User: The target is the adenylate kinase isoenzyme 6 homolog from Eimeriidae: MQRRPNILVTGTPGVGKTTFCQQLAEDLDLEHINVGKLISDESLFQEWDDELKCSIFDEDKVADRLNELLSSGGKLVDFHSCDFMEPSWFALVFVLRAETHIIYDRLAARHYSESKIQENVQSEIFQVLLDEATETFGEEKVTQLQSNVMDDLTTNIAVATQKYQAALGVACGQ

The starting minibinder is: RSRRIVIFIRRGRVRIYVVFEDGRPYLFYSFRVRRDKGGRREAMKEELEEAIREAKELIGEDAEVEEIELEQ

Structure prediction before any mutation:
């Protein structure tokens, strides 16, 4: 029996991944895995780093946990980084994009410092997450989705639903 | 108009972009330093300095260099 496809949704903080993922997971009956929440809930951190003065999530622990969770299929994974993930985990990868002023406003509403906002704005301008996803998964798996206005949500859900149904057909033996 | 080298760093992954006078960025080089080594910052520094030198050969010694550390 072939497993239902898994989906990755990624993008710069502030592009609206969580809203998109919540709606898509509900529509397609997928289990939404918010990796940021997973890291926090399961304490998937390295030991304290004296040089950085902080705890950083442990990529190996997160990858091991995702490998377990994704083995049964039917998952929608949501994170702002993907270069540590395995290409074989996902049939589809969506990279959400947004105009810089929208990212600015959304991160300001989350009380990000000005310096952190500018870092993320620059990352989006340079398309860092798109490059990361393309390098990790290949262009054929990656779809860019604009996430600027509410009408984009409806359009993006339709696109993602159509691509998921196509991938589901392949997984079920066409 | 200005030529720039813009470097993004997260968890030991480094991406180096060159920006020509037309403002278009081009991914010049990327590398990753293993996080389990006590010398991660030192090894990253050496490879980054070499990559910057090579990027300046491409776009000019007077190119401005900016490093951006992205959120984990």
């Amino acid at each position: 029996m072939q497993r239902r496809p898994n989906i990755l949704v990624t993008g710069t903080p502030g592009v609206g991944k969580t809203t998109f993922c919540q709606q898509l997971a509900e529509d397609l009956d997928l289990e939404h895995i918010n990796v940021g929440k997973l890291i926090s809930d399961e304490s998937l951190f390295q030991e304290w780093d004296d040089e950085l003065k902080c705890s950083i999530f442990d990529e190996d622990k997160v990858a091991d946990r995702l490998n377990e969770l994704l083995s049964s299929g039917g998952k929608l994974v949501d994170f702002h980084s993907c270069d540590f993930m395995e290409p074989s985990w996902f049939a589809l990868v969506f990279v959400l994009r947004a105009e810089t002023h929208i990212i600015y406003d959304r991160l300001a509403a989350r009380h990000y410092s000005e310096s952190k906002i500018q870092e993320n704005v620059q990352s989006e301008i340079f398309q860092v997450l798109l490059d990361e996803a393309t390098e990790t998964f290949g262009e054929e798996k990656v779809t860019q989705l604009q996430s600027n206005v509410m009408d984009d949500l409806t359009t993006n859900i339709a696109v993602a639903t159509q691509k998921y149904q196509a991938a589901l057909g392949v997984a079920c033996g066409q | 108009r200005s030529r720039r080298i813009v470097i993004f760093i997260r968890r030991g992954r480094v991406r180096i972009y060159v920006v020509f006078e037309d403002g278009r960025p081009y991914l010049f080089y990327s590398f990753r330093v293993r996080r389990d080594k006590g010398g991660r910052r030192e090894a990253m520094k050496e490879e980054l300095e070499e990559a910057i030198r090579e990027a300046k050969e491409l776009i000019g010694e007077d190119a401005e260099v900016e490093e951006i550390e992205l959120e984990q």

Every structure and outcome here is computed, and none is measured in an experiment.

What does F8W/L70E/E71K do?

Expert: The modelled interface deteriorates sharply. In the starting design, binder F8 lies against target Q122, S123, F126 and V128, L70 against target S123, and E71 hydrogen-bonds to target Y112. The mutant has no reliable placement. Tryptophan may crowd the F8 site, but either charge change could also matter.

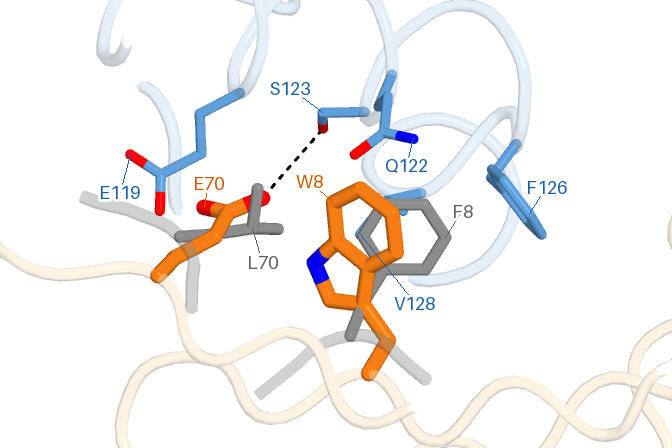
F8W and L70E near target E119, Q122, S123, F126 and V128, with old side chains gray, new ones orange and target residues blue. In every panel, a dashed line is a polar contact in that particular model; the text counts only contacts that most of the models share.

User: And R11N/R35D?

Expert: The prediction hardly moves. These binder loop positions give up salt bridges to target E59, D60 and D83. However, N11 hydrogen-bonds to target Q46 and the F57 backbone, while binder R13 picks up target E59, which may compensate.

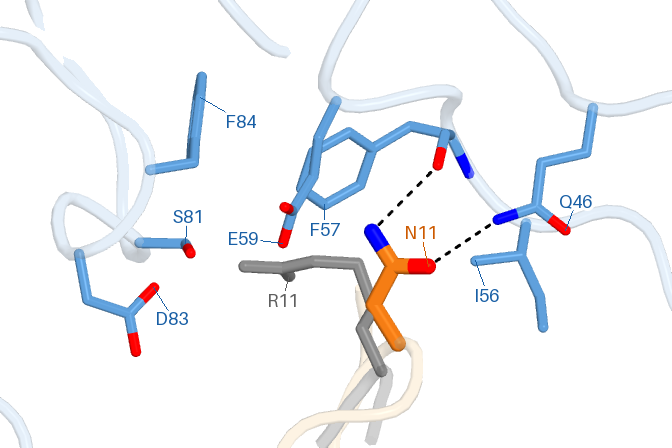
R11N beside target Q46, I56, F57, E59 and D83.

User: What about R15M/P25I?

Expert: The modelled interface improves, and this mutant becomes the parent. On the binder's second strand, M15 rests on target D131, replacing the arginine's contacts with target E132 and E135. On the third, I25 meets target F126 as proline did. Binder Y17 and L27 gain packing against target D131, and S30 hydrogen-bonds to target E135. Isoleucine suits a strand better than proline, which might help the sheet settle, though neither mutation is isolated.

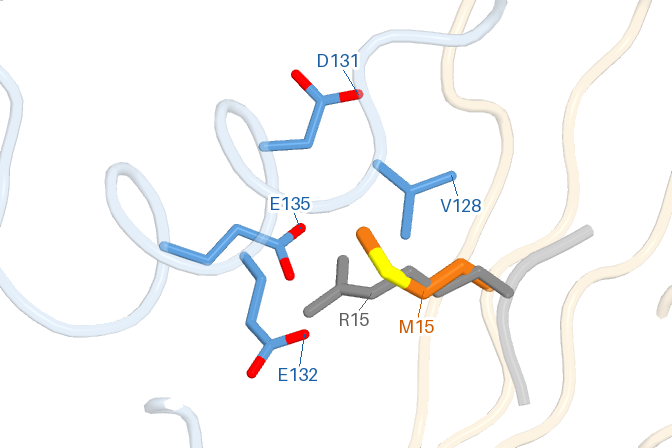
R15M with target V128, D131, E132 and E135.

User: How does F8Y/M15R/I16L fare?

Expert: It is predicted to destabilize the complex severely, leaving no trustworthy arrangement. Binder M15 lay on target D131, and I16 had no consistent partner. Tyrosine adds a hydroxyl where binder F8 meets target F126 and V128, possibly a poor fit for that nonpolar patch, but the cause is unresolved.

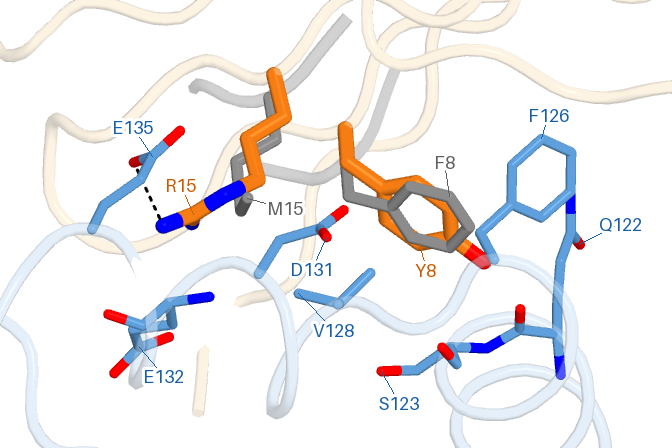
F8Y and M15R near target F126, V128, D131 and E135.

User: What happens with I25P/L27Y?

Expert: This pair is computed to be strongly unfavorable. Binder P25 still touches target F126, and Y27 keeps the leucine's contact with target D131 while adding a hydrogen bond to target E135. The contacts don't explain the loss, though restoring proline may weaken the strand.

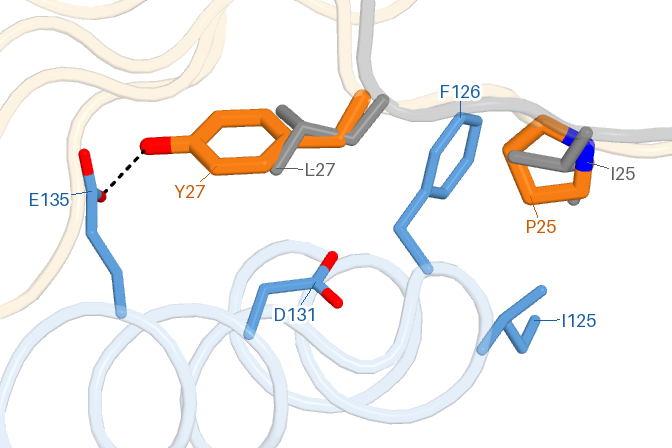
L27Y and I25P with target I125, F126, D131 and E135.

User: And Y17W/L27V/E71I?

Expert: The modelled interface deteriorates greatly, and the binder's position becomes uncertain. In the parent, binder Y17 covers target F126 and V128 and hydrogen-bonds to D131. Binder L27 also meets target D131, while E71 only grazes the target. A larger ring without the hydroxyl, next to a shorter valine, could spoil that fit.

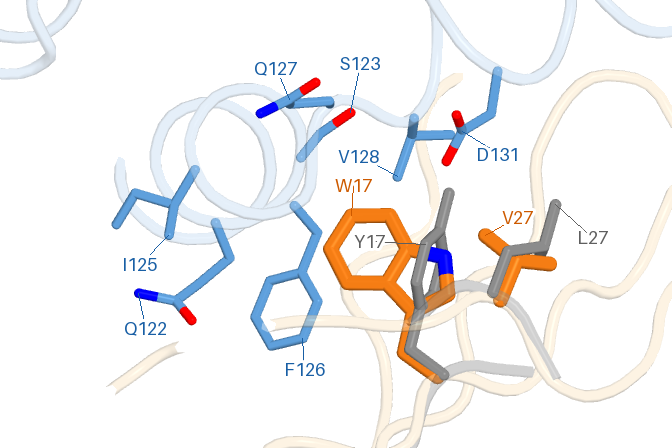
Y17W and L27V overlaid on the parent's pose, near target F126, V128 and D131.

User: What does R13G/R41K do?

Expert: The computed result is essentially unchanged. Glycine removes the salt bridges from binder position 13 to target D83 and E135, and binder R11 loses its own to target D83. Meanwhile K41, on the binder's helix, pairs with target E51, perhaps offsetting those losses.

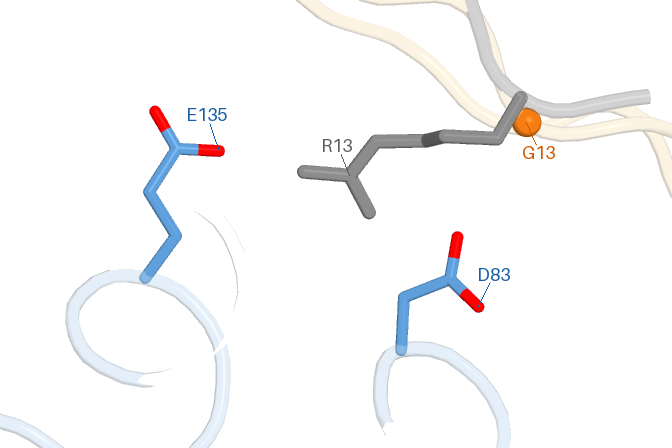
R13G beside target D83 and E135.

User: How about M15R/L27R?

Expert: It is predicted to be about neutral. Both binder residues previously lay on target D131. Now R15 forms a salt bridge with target E135, and R27 with target D131 and E135, but binder R13 and S30 lose their bonds to that glutamate. The arginines seem to exchange one set of interactions for another.

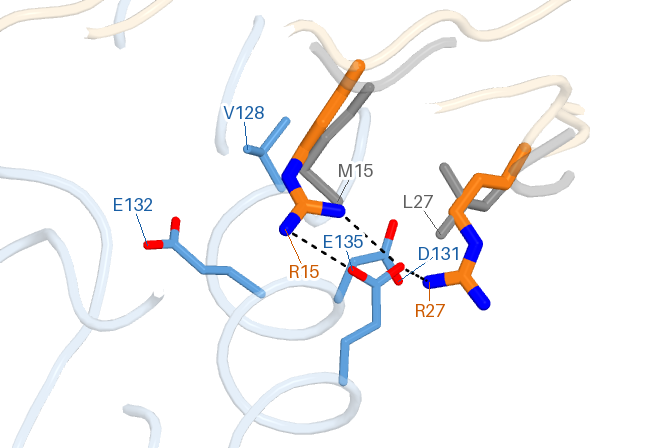
M15R and L27R facing target V128, D131, E132 and E135.

User: What comes of V6M/I68A?

Expert: A large destabilization of the complex is predicted. Binder M6 touches target F126 as valine did. On the fourth strand, I68 spanned target E119 and Q122, whereas alanine reaches only E119. Lost packing is a plausible cause, although the longer methionine may also fit poorly.

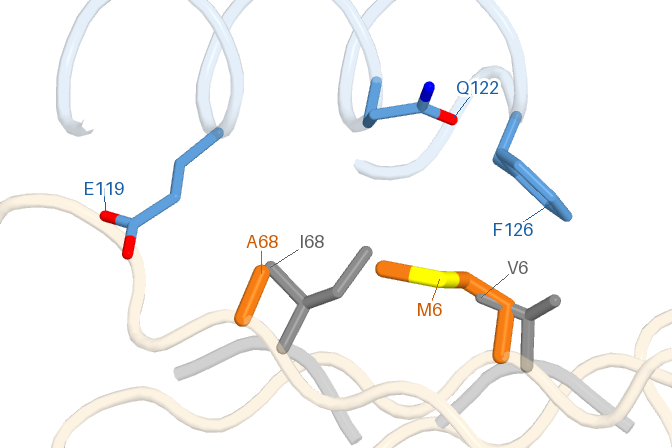
I68A and V6M with target E119, Q122 and F126.

User: And M15L/E71D?

Expert: The modelled interface deteriorates. Binder L15 contacts target V128 instead of D131, D71 remains marginal near target K116, and binder Q72 leaves target I56. Branched leucine may follow this surface less well than flexible methionine.

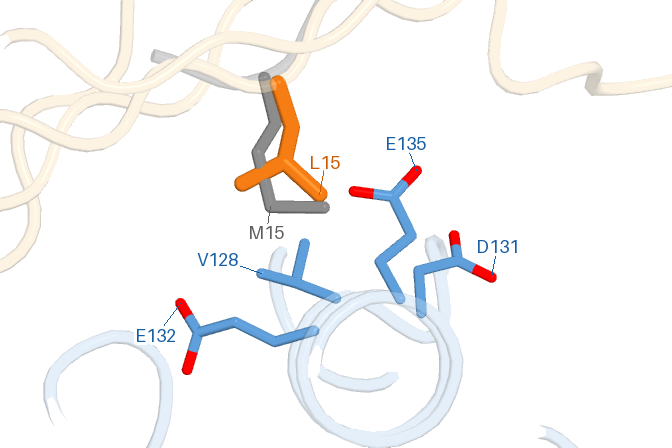
M15L near target V128, D131, E132 and E135.

User: What about R13Q/Y17F?

Expert: That is computed to be highly unfavorable, with no dependable binding geometry. Glutamine cannot form binder R13's salt bridges to target D83 and E135, and phenylalanine lacks the hydroxyl that binder Y17 offers target D131. Since R13G was tolerated alongside R41K, the missing hydroxyl is the likelier cause.

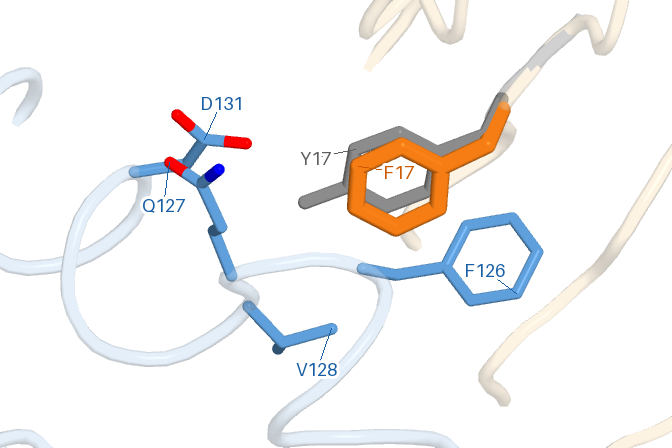
Y17F superimposed on the parent's pose, beside target F126, Q127, V128 and D131.

User: How does M15L/I25L turn out?

Expert: The complex is predicted to be far less stable, and its structure cannot be modelled with confidence. The parent's M15 and I25 rest on target D131 and F126, respectively. Both mutants containing L15 fare poorly, and the larger loss here suggests that isoleucine's shape at binder position 25 matters too.

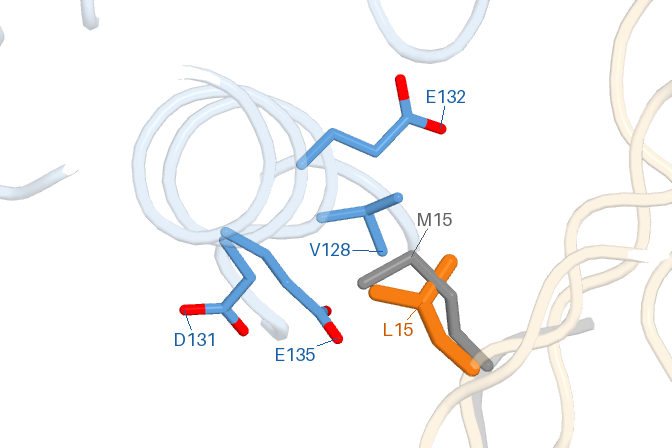
M15L with target V128, D131, E132 and E135.

User: What does S2K/R32K/E69H do?

Expert: It is predicted to stabilize the complex, so it is the new parent. On the binder's third strand, K32 keeps the arginine's salt bridges to target E59 and D83 and also packs against D83. Binder R10 gains a hydrogen bond to the target H80 backbone. Binder position 2 has no lasting contact either way, and H69, like the glutamate, only brushes target E119. The added positive charge may suit this acidic surface, but no single mutation can be credited.

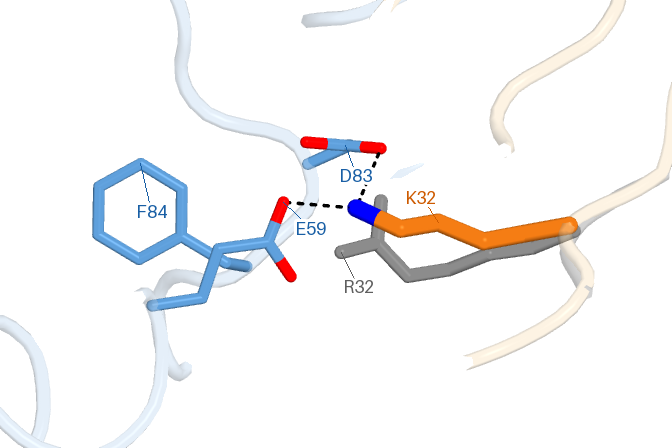
R32K beside target E59, D83 and F84.

User: And R3K/E47R?

Expert: The modelled interface stays much the same. Neither binder position, in a loop and the helix respectively, engages the target before or after. Extra positive charge evidently isn't enough by itself.

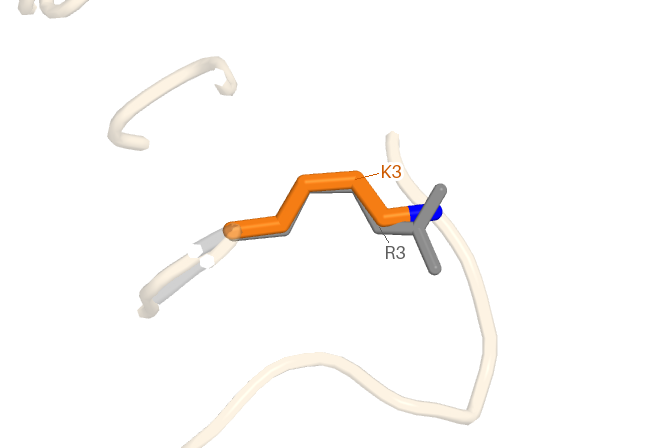
R3K, with no target residue close enough to show.

User: What about R4Q/R34K?

Expert: No real change is computed. Binder position 4 loses a glancing contact with target F126, K34 drops the arginine's salt bridge to target D60, and binder R10 loses its bond to target H80. These contacts appear dispensable.

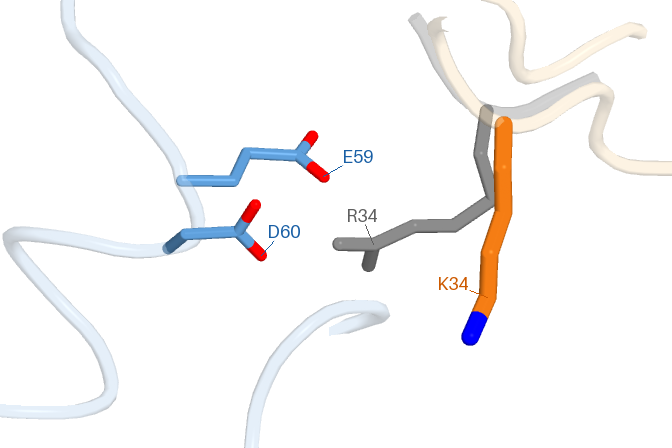
R34K near target E59 and D60.

User: Which design is best overall, and what does this target want?

Expert: The best carries R15M/P25I and S2K/R32K/E69H, and its modelled interface is confident and greatly improved over the start: RKRRIVIFIRRGRVMIYVVFEDGRIYLFYSFKVRRDKGGRREAMKEELEEAIREAKELIGEDAEVEEIHLEQ

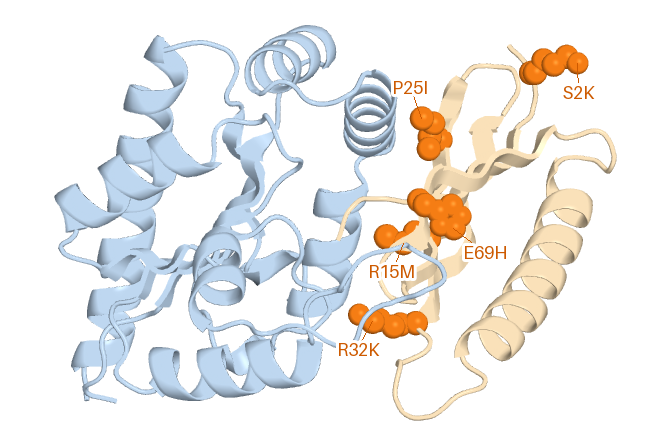
The final complex, with the target pale blue, the binder pale orange and side chains that differ from the start as orange spheres.

The predictions favor a closely fitted nonpolar sheet face around target F126 and V128, formed by binder V6, F8, Y17, V19 and I25. They favor phenylalanine at binder position 8, tyrosine at 17 with its hydroxyl on target D131, and isoleucine at 25. Binder M15 and L27 pack on target D131, though arginines at both together are tolerated, and I68 supplies bulk against target E119 and Q122.

Around that core, binder R10, R11, R13 and K32 provide positive partners for target E59, D83, E132 and E135. Several salt bridges can be traded or lost at little predicted cost, and adding more brings no assured gain.

The changes to avoid, each seen only in combination, are other aromatics at binder positions 8 and 17, leucine at 15, proline or leucine at 25, tyrosine or valine at 27, and methionine at 6 with alanine at 68.